# Reshaping a minibinder against a Leptospira HAD-superfamily hydrolase

The surface covered on this Leptospira HAD-superfamily hydrolase was largely helical, with nonpolar isoleucines and phenylalanines lying among charged lysines and glutamates.

Target sequence: MKNVFIFDMDGVILDSEKIYLDMNQKWFHEMGFNLPIHIHQKYVGISAKIFWNFLKSEFNLPEEIDHYIQLEKEMKFNTLSSLELKPTIYLIEYLNFLKSKNYKIALASSSLRKNINLILNKLNITNYFDFIISGEEVTLGKPNPEIFLKVSQFFNCNINNCVVIEDSTNGIKAAKAANMFCIGFFNPNSGNQDLSLADIVIDNFKDKKIYEF

Starting 64-residue minibinder: MAKLKYTEKDGYAYIDKEDFLEFLKDYFDEDNSELSDEEMYILQQIDRQIDDDDDEEVYEVPLQ

Predicted complex (target, then binder):
Amino acid sequence: MKNVFIFDMDGVILDSEKIYLDMNQKWFHEMGFNLPIHIHQKYVGISAKIFWNFLKSEFNLPEEIDHYIQLEKEMKFNTLSSLELKPTIYLIEYLNFLKSKNYKIALASSSLRKNINLILNKLNITNYFDFIISGEEVTLGKPNPEIFLKVSQFFNCNINNCVVIEDSTNGIKAAKAANMFCIGFFNPNSGNQDLSLADIVIDNFKDKKIYEF
Amino acid sequence: MAKLKYTEKDGYAYIDKEDFLEFLKDYFDEDNSELSDEEMYILQQIDRQIDDDDDEEVYEVPLQ
């Protein structure tokens, strides 16, 4: 019986990767360099520390990587704060459906906890989630299954009761490494993600396949 | 794509920062590049070692 639903945030709840891509492209141009979009999109699924090590070396950036990482964190928060945010189409309808079934809903996101809280508050959907876990609260990030296993541990449920909704190669690998059922959510703004390991693939939350649990 | 170079000793991988950065450049420069499970594990371990004062010349990663 599938009765625990674990949502990734970025690219699933909100198309935040497009927001961050646009923000960083403007910022890189202001710093005097250009990073082709297809290379920049590889940042999805790679830690900020690794990505900024690459940028610092490639473009001979003068500051330590922590300087840029801290600025990026501030810019992400400020950008999210200043924008009108809209949830992924039909997400709210699906969350209402899951609540009507008395299913458990969790959020498992690599994002900073403060950004998670900001996004959920601005979308007015915080109260749908029975458990929220940030990448700050795990030892190893996706594709390691830790973040999803901690959700099942919190609910004290069988992994066979869990469904993960993910848009990324590493997120789907993490769900399968946890032996959980995985819904791959196709998002064109997430770059070249491989959804082939997902048990089913959808491109919107009205797909009949996700209402048959 | 160039493979991540490292020296193995006593259950640890020792990755020179220069080799790590060269690997990243190859990964980012190639459209269809993929990370092996071992490479992803090593990158995650290196990520945990990168802090505010990242001046490491060699990353030391325990091999599982």

All structures and effects on binding were computed, not measured. Each step was compared with the baseline, the best design so far. The starting binder had no reliably modelled position on the target.

## Step 1: Phe28 to Ser, Gln45 to Met, Arg48 to Lys, Asp54 to Tyr

These swaps, spread over both binder helices and a loop, were predicted to be harmful. Serine removed an aromatic ring from the first helix, but neither design docked reliably, so contacts could not explain the result.

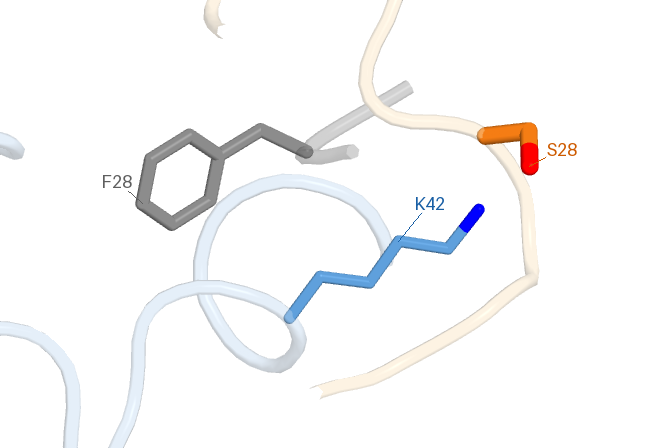
Phe28 to Ser near target Lys42, with the old binder laid onto the new pose (old side chain gray, new orange, target residues blue). The close-ups each come from a single predicted structure, whose polar contacts are dashed; only those that persist from model to model count as bonds in the text.

## Step 2: Tyr27 to Phe

Removing this hydroxyl from the first helix lowered predicted affinity. Again there was no dependable interface to interpret, and the starting design remained the baseline.

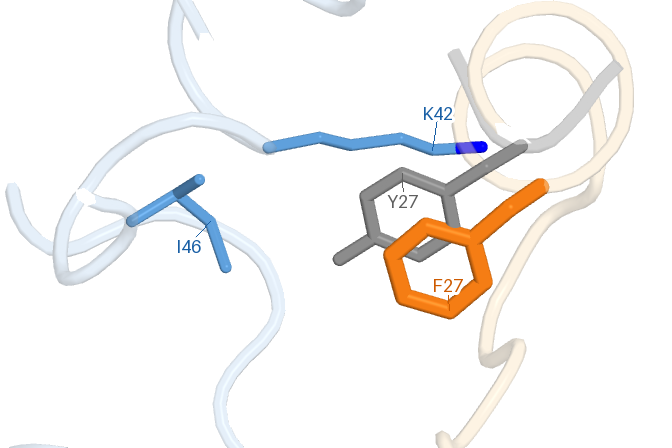
Tyr27 to Phe near target Lys42 and Ile46.

## Step 3: Lys25 to His, Asp31 to Pro, Asp47 to Ala, Asp52 to Glu

This variant was predicted to bind far more tightly and became the baseline. A defined interface appeared. In the binder's first helix, His25 hydrogen-bonded to target Glu58, and in the following loop Pro31 rested against target His38. Second-helix Ala47 met target Lys49 and Ile50, while loop residue Glu52 found no steady partner.

A methyl group plausibly suited the target's isoleucine better than a carboxylate would, although no single swap could be credited.

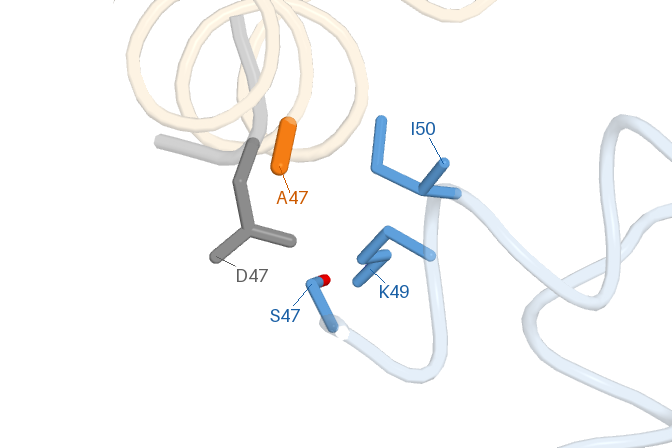
Asp47 to Ala near target Ser47, Lys49 and Ile50.

## Step 4: Asp29 to Trp

Tryptophan at this first-helix position was predicted to stabilize the complex greatly, and it was kept. The aspartate had only grazed target His38. The tryptophan lay against target Leu35, Pro36, Ile39, Phe54 and Glu58, and hydrogen-bonded to that glutamate.

An indole offers a broad nonpolar face and a hydrogen-bond donor, which likely suited this greasy patch with its acidic edge. Nearby, binder Phe28 gained a backbone hydrogen bond to target Lys42 but left target Ile46, and binder Pro31 lost touch with target His38.

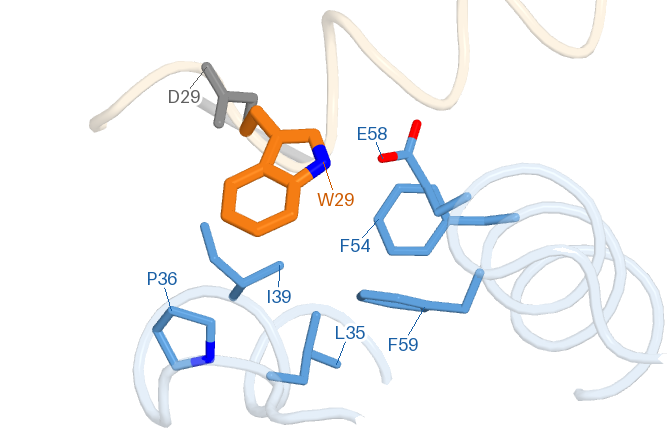
Asp29 to Trp near target Pro36, Ile39, Phe54 and Glu58.

## Step 5: Phe28 to Lys, Glu30 to Asn, Leu43 to Ser, Asp54 to Ile

Predicted affinity was far lower with these swaps, and the binder lost its defined placement. Its Phe28 had nestled among target Ile39, Lys42, Phe51 and Phe54, and its Leu43 against target Ile50. Charged or polar replacements probably matched those mostly nonpolar surroundings poorly.

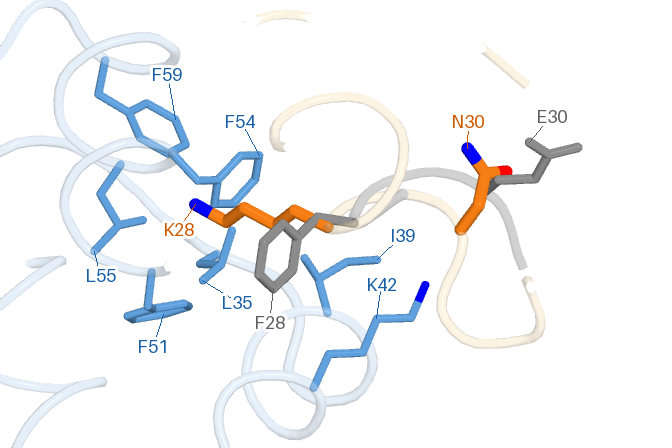
Phe28 to Lys and Glu30 to Asn, laid onto the earlier pose, near target Ile39, Lys42, Phe51 and Phe54.

## Step 6: Trp29 to Leu, Asp51 to Asn, Glu56 to Ser

This trio was predicted to destabilize the complex severely, leaving no reliable docking. Leucine lacked both the indole's breadth and its donor for target Glu58. In the binder's loop, neutral Asn51 could not keep the aspartate's salt bridge to target Lys49. Either loss may have mattered.

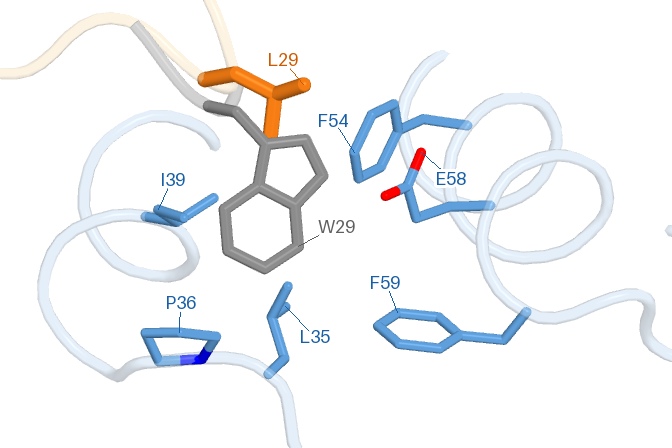
Trp29 to Leu near target Pro36, Ile39, Phe54 and Glu58.

## Step 7: Phe28 to Gln

With this swap alone, the binder was predicted to bind far more weakly, and its position became uncertain. That isolated the importance of binder Phe28. A polar amide presumably paid a price for shedding water beside target Ile39, Phe51 and Phe54, where the ring had packed.

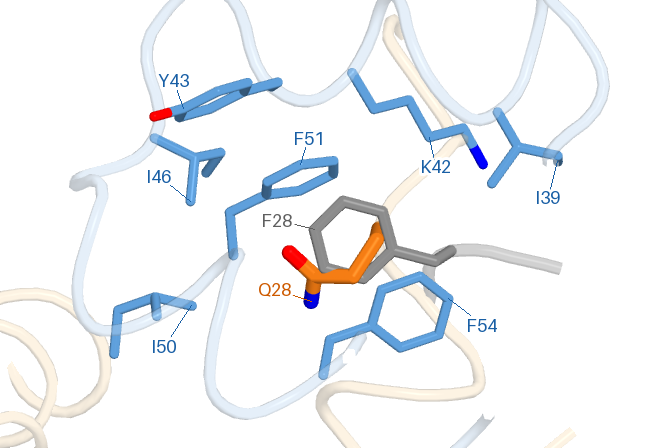
Phe28 to Gln, laid onto the earlier pose, near target Ile39, Phe51 and Phe54.

## Step 8: His25 to Arg, Ile46 to Val, Asp54 to Tyr

Together these were predicted to be very harmful, and no clear interface survived. Binder Asp54 had sat near the like charges of target Glu64 and Asp66, yet removing its charge did not rescue the set. The longer arginine may have disrupted the histidine's hydrogen bond to target Glu58, while valine shortened a side chain that had only brushed target Ile50.

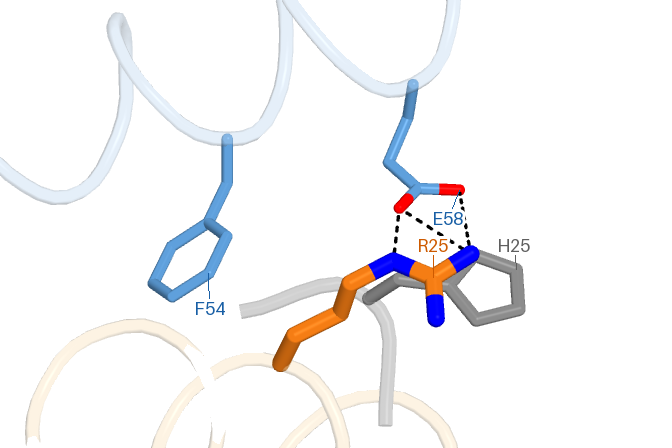
His25 to Arg near target Phe54 and Glu58.

## Step 9: Phe20 to Thr, His25 to Trp, Tyr27 to Gln, Leu43 to Val

These helical swaps sharply lowered predicted affinity and left the docking unresolved. Binder Phe20 and Leu43 had both covered target Ile50, and smaller, beta-branched residues probably reached it less well. The swaps also altered the partners of target Glu58 and Lys42, so the cause stayed ambiguous.

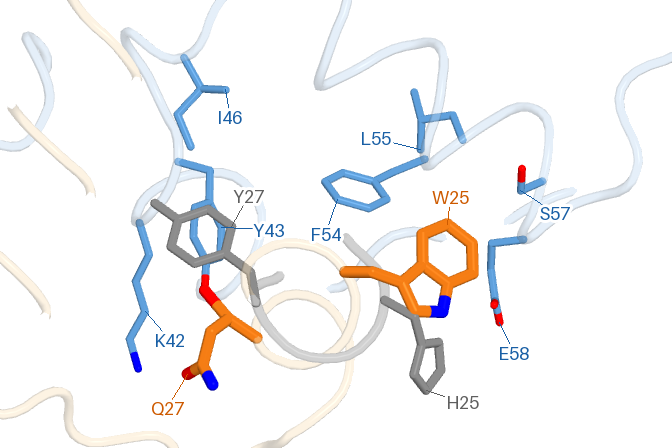
His25 to Trp and Tyr27 to Gln near target Lys42, Phe54 and Glu58.

## Step 10: Phe20 to Tyr, Leu24 to Lys, Phe28 to Arg

Much weaker binding was predicted for this more polar first helix, with no settled placement. Binder Leu24 had lain on target Ile50 and Phe54, one turn from binder Phe28. Burying two positive charges against that nonpolar surface was probably costly.

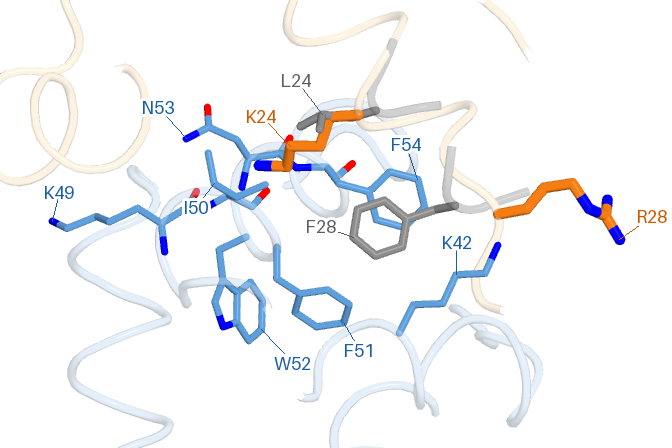
Phe28 to Arg and Leu24 to Lys, laid onto the earlier pose, near target Ile50, Phe51 and Phe54.

## Step 11: Leu21 to Phe, Leu24 to Met, Phe28 to Arg

These first-helix swaps were predicted to destabilize the complex greatly, again without a dependable interface. Binder positions 21 and 24 stayed nonpolar, so losing the ring beside target Phe51 and Phe54 was the likeliest cause, consistent with step 7.

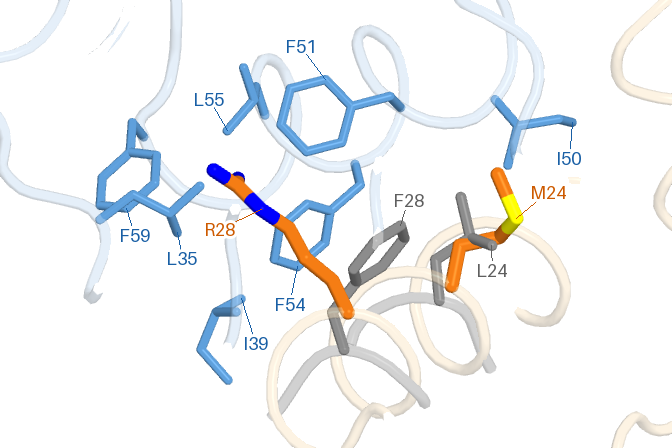
Phe28 to Arg and Leu24 to Met, laid onto the earlier pose, near target Ile50, Phe51 and Phe54.

## Step 12: Glu56 to Ser

This loop swap was predicted to be harmless but offered no clear gain, and was not kept. Neither residue held a steady target contact, although binder Trp29 slipped away from target Leu35. The loss in step 6 therefore probably came from its other two swaps.

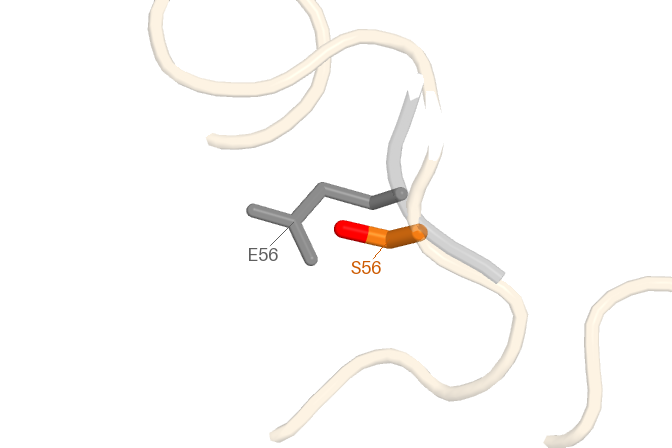
Glu56 to Ser, with no target residue close enough to draw.

## Step 13: Trp29 to Asp, Leu43 to Ile, Ile46 to Val, Ala47 to Asp

Predicted affinity fell steeply, and the variant could not be placed reliably. It undid step 4 and altered three second-helix residues facing target Ile50, returning a carboxylate to that nonpolar neighbourhood. Both changes plausibly contributed.

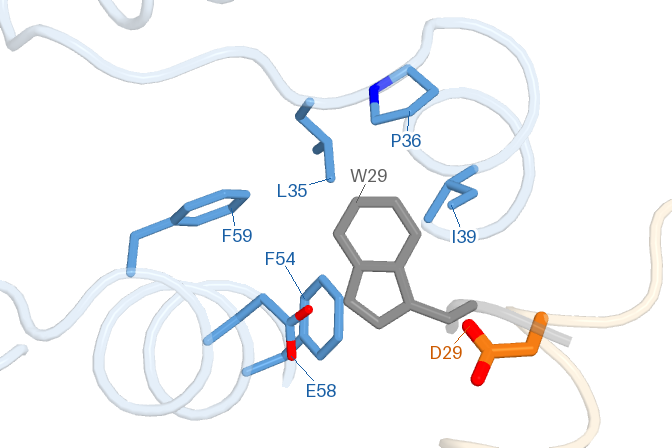
Trp29 to Asp near target Pro36, Ile39, Phe54 and Glu58.

## Step 14: Leu24 to Ile

The isoleucine variant was predicted to bind more weakly and was set aside. Its new side chain kept target Phe54 but traded target Ile50 for the polar Asn53, while binder Tyr27 picked up target Ile46. Branching closer to the backbone apparently fitted less well, even at the same size.

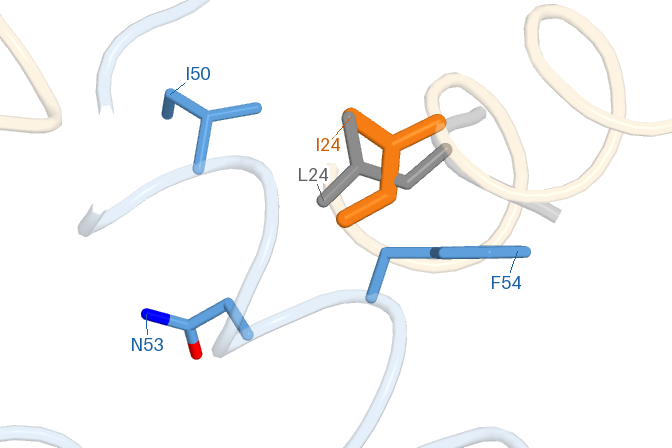
Leu24 to Ile near target Ile50, Asn53 and Phe54.

## Step 15: Leu21 to Ser, Glu30 to Asp, Arg48 to Leu

This combination was predicted to be helpful and became the baseline. First-helix Leu21 had leaned on target Asn53 and Ser57, whereas serine only skimmed the latter. Binder Asp30 preserved the loop's backbone hydrogen bond to target Lys42, and second-helix position 48 had no steady partner before or after.

Elsewhere, target His38 gained hydrogen bonds to the backbones of binder Phe28 and Trp29, plus contact with binder Pro31. These may have outweighed the lost links from binder Phe20 to target Asn53, binder Trp29 to target Leu35, and the Phe28 backbone to target Lys42. Which swap caused the shift was unclear.

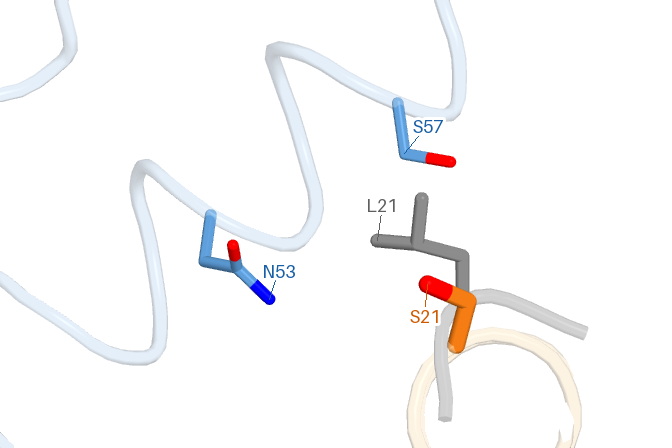
Leu21 to Ser near target Asn53 and Ser57.

## Step 16: Phe28 to Tyr, Ser33 to Asp, Met40 to Leu, Leu43 to Tyr

The swaps were predicted to be severely harmful, and the defined interface disappeared. Tyrosine added a hydroxyl at the closely packed binder position 28 and bulk at position 43, possibly crowding both. Binder Ser33 had hydrogen-bonded to target Lys42 and binder Met40 had touched target Ile46, so those contacts were also at risk.

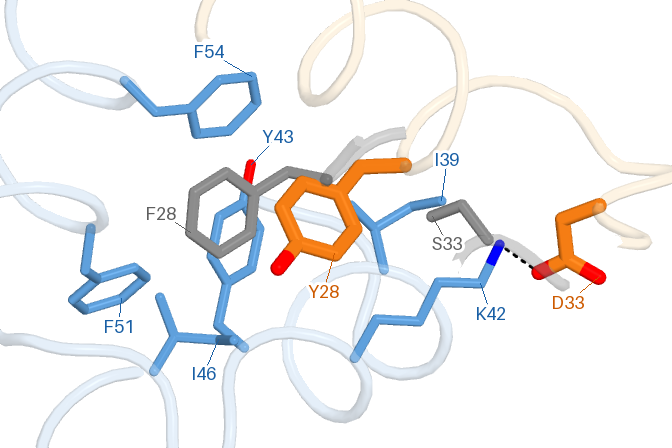
Phe28 to Tyr and Ser33 to Asp near target Ile39, Lys42, Phe51 and Phe54.

## Step 17: His25 to Gln, Tyr27 to Leu, Asp30 to Glu, Glu52 to Asp

This variant was predicted to bind far more weakly, though it still docked. Binder Gln25 lost the hydrogen bond to target Glu58, and binder Leu27 engaged target Tyr43 instead of Lys42. In the baseline, binder Glu52 had come to rest against target Lys56, Glu64 and Ile65, but the shorter aspartate held no steady contact. Both backbone bonds to target His38 vanished too, suggesting an accumulation of losses.

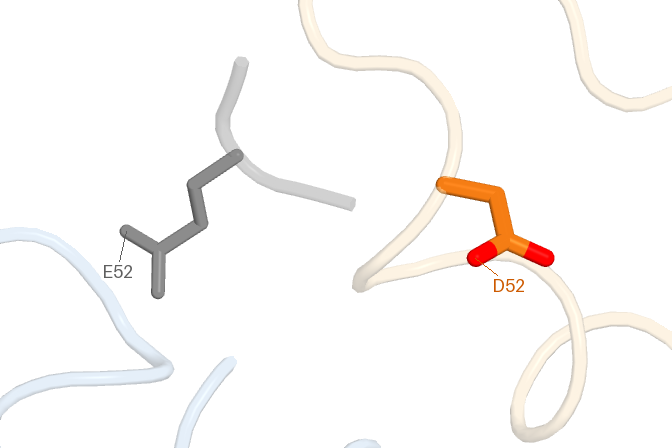
Glu52 to Asp, with the old binder laid onto the new pose and no target residue close enough to draw.

## Step 18: Tyr27 to Leu, Trp29 to Asp, Ala47 to Gln, Glu52 to Tyr

Predicted affinity was far lower, with no trustworthy placement. Given step 4, replacing the indole with an acid near target Glu58 probably contributed. Glutamine may also have crowded target Ile50, where alanine had fitted.

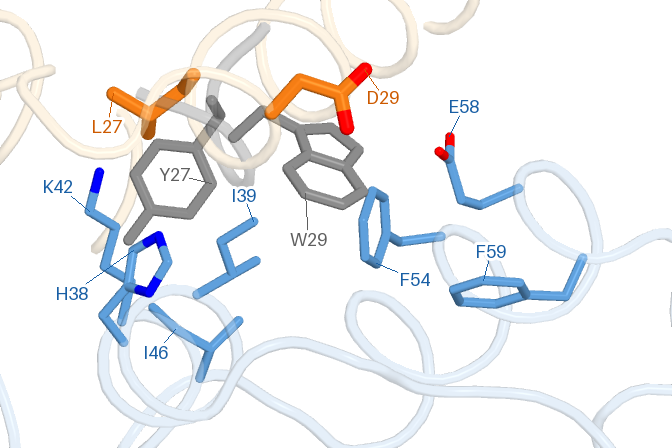
Trp29 to Asp and Tyr27 to Leu near target His38, Lys42, Phe54 and Glu58.

## The resulting design

The baseline from step 15 was the best overall, predicted to bind far more tightly than the start through a confidently modelled interface. It carried the swaps from steps 3, 4 and 15.

Final sequence: MAKLKYTEKDGYAYIDKEDFSEFLHDYFWDPNSELSDEEMYILQQIALQIDEDDDEEVYEVPLQ

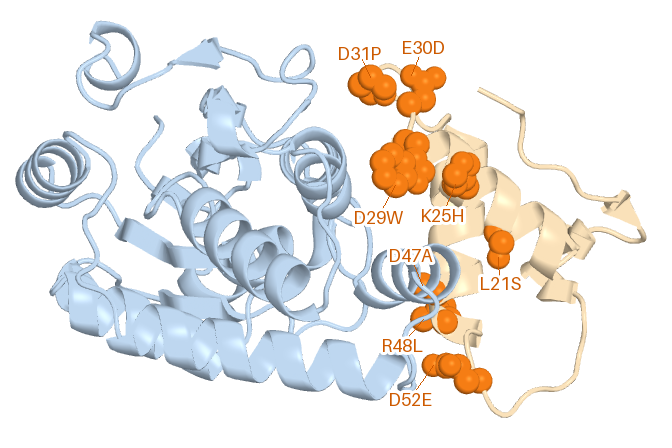
The final complex, with the target pale blue, the binder pale orange and side chains that differ from the start as orange spheres.

## What this target wanted

The predictions favored an aromatic pair on the binder's first helix: Phe28 against target Ile39, Phe51 and Phe54, and Trp29 spanning target Pro36, Ile39, Phe54 and Glu58. Single swaps supported both, along with leucine over isoleucine at binder position 24.

Less directly, they favored nonpolar cover for target Ile50 from binder Phe20, Leu43, Ile46 and a small Ala47. Around this core, the preferred model had binder His25 hydrogen-bonded to target Glu58, the backbone of binder residues 27 to 30 bonded to target His38 and Lys42, and binder Glu52 reaching target Lys56.

The predictions argued against polar or charged replacements on the nonpolar face, against shrinking the tryptophan, and against assuming that a similar side chain would fit equally well.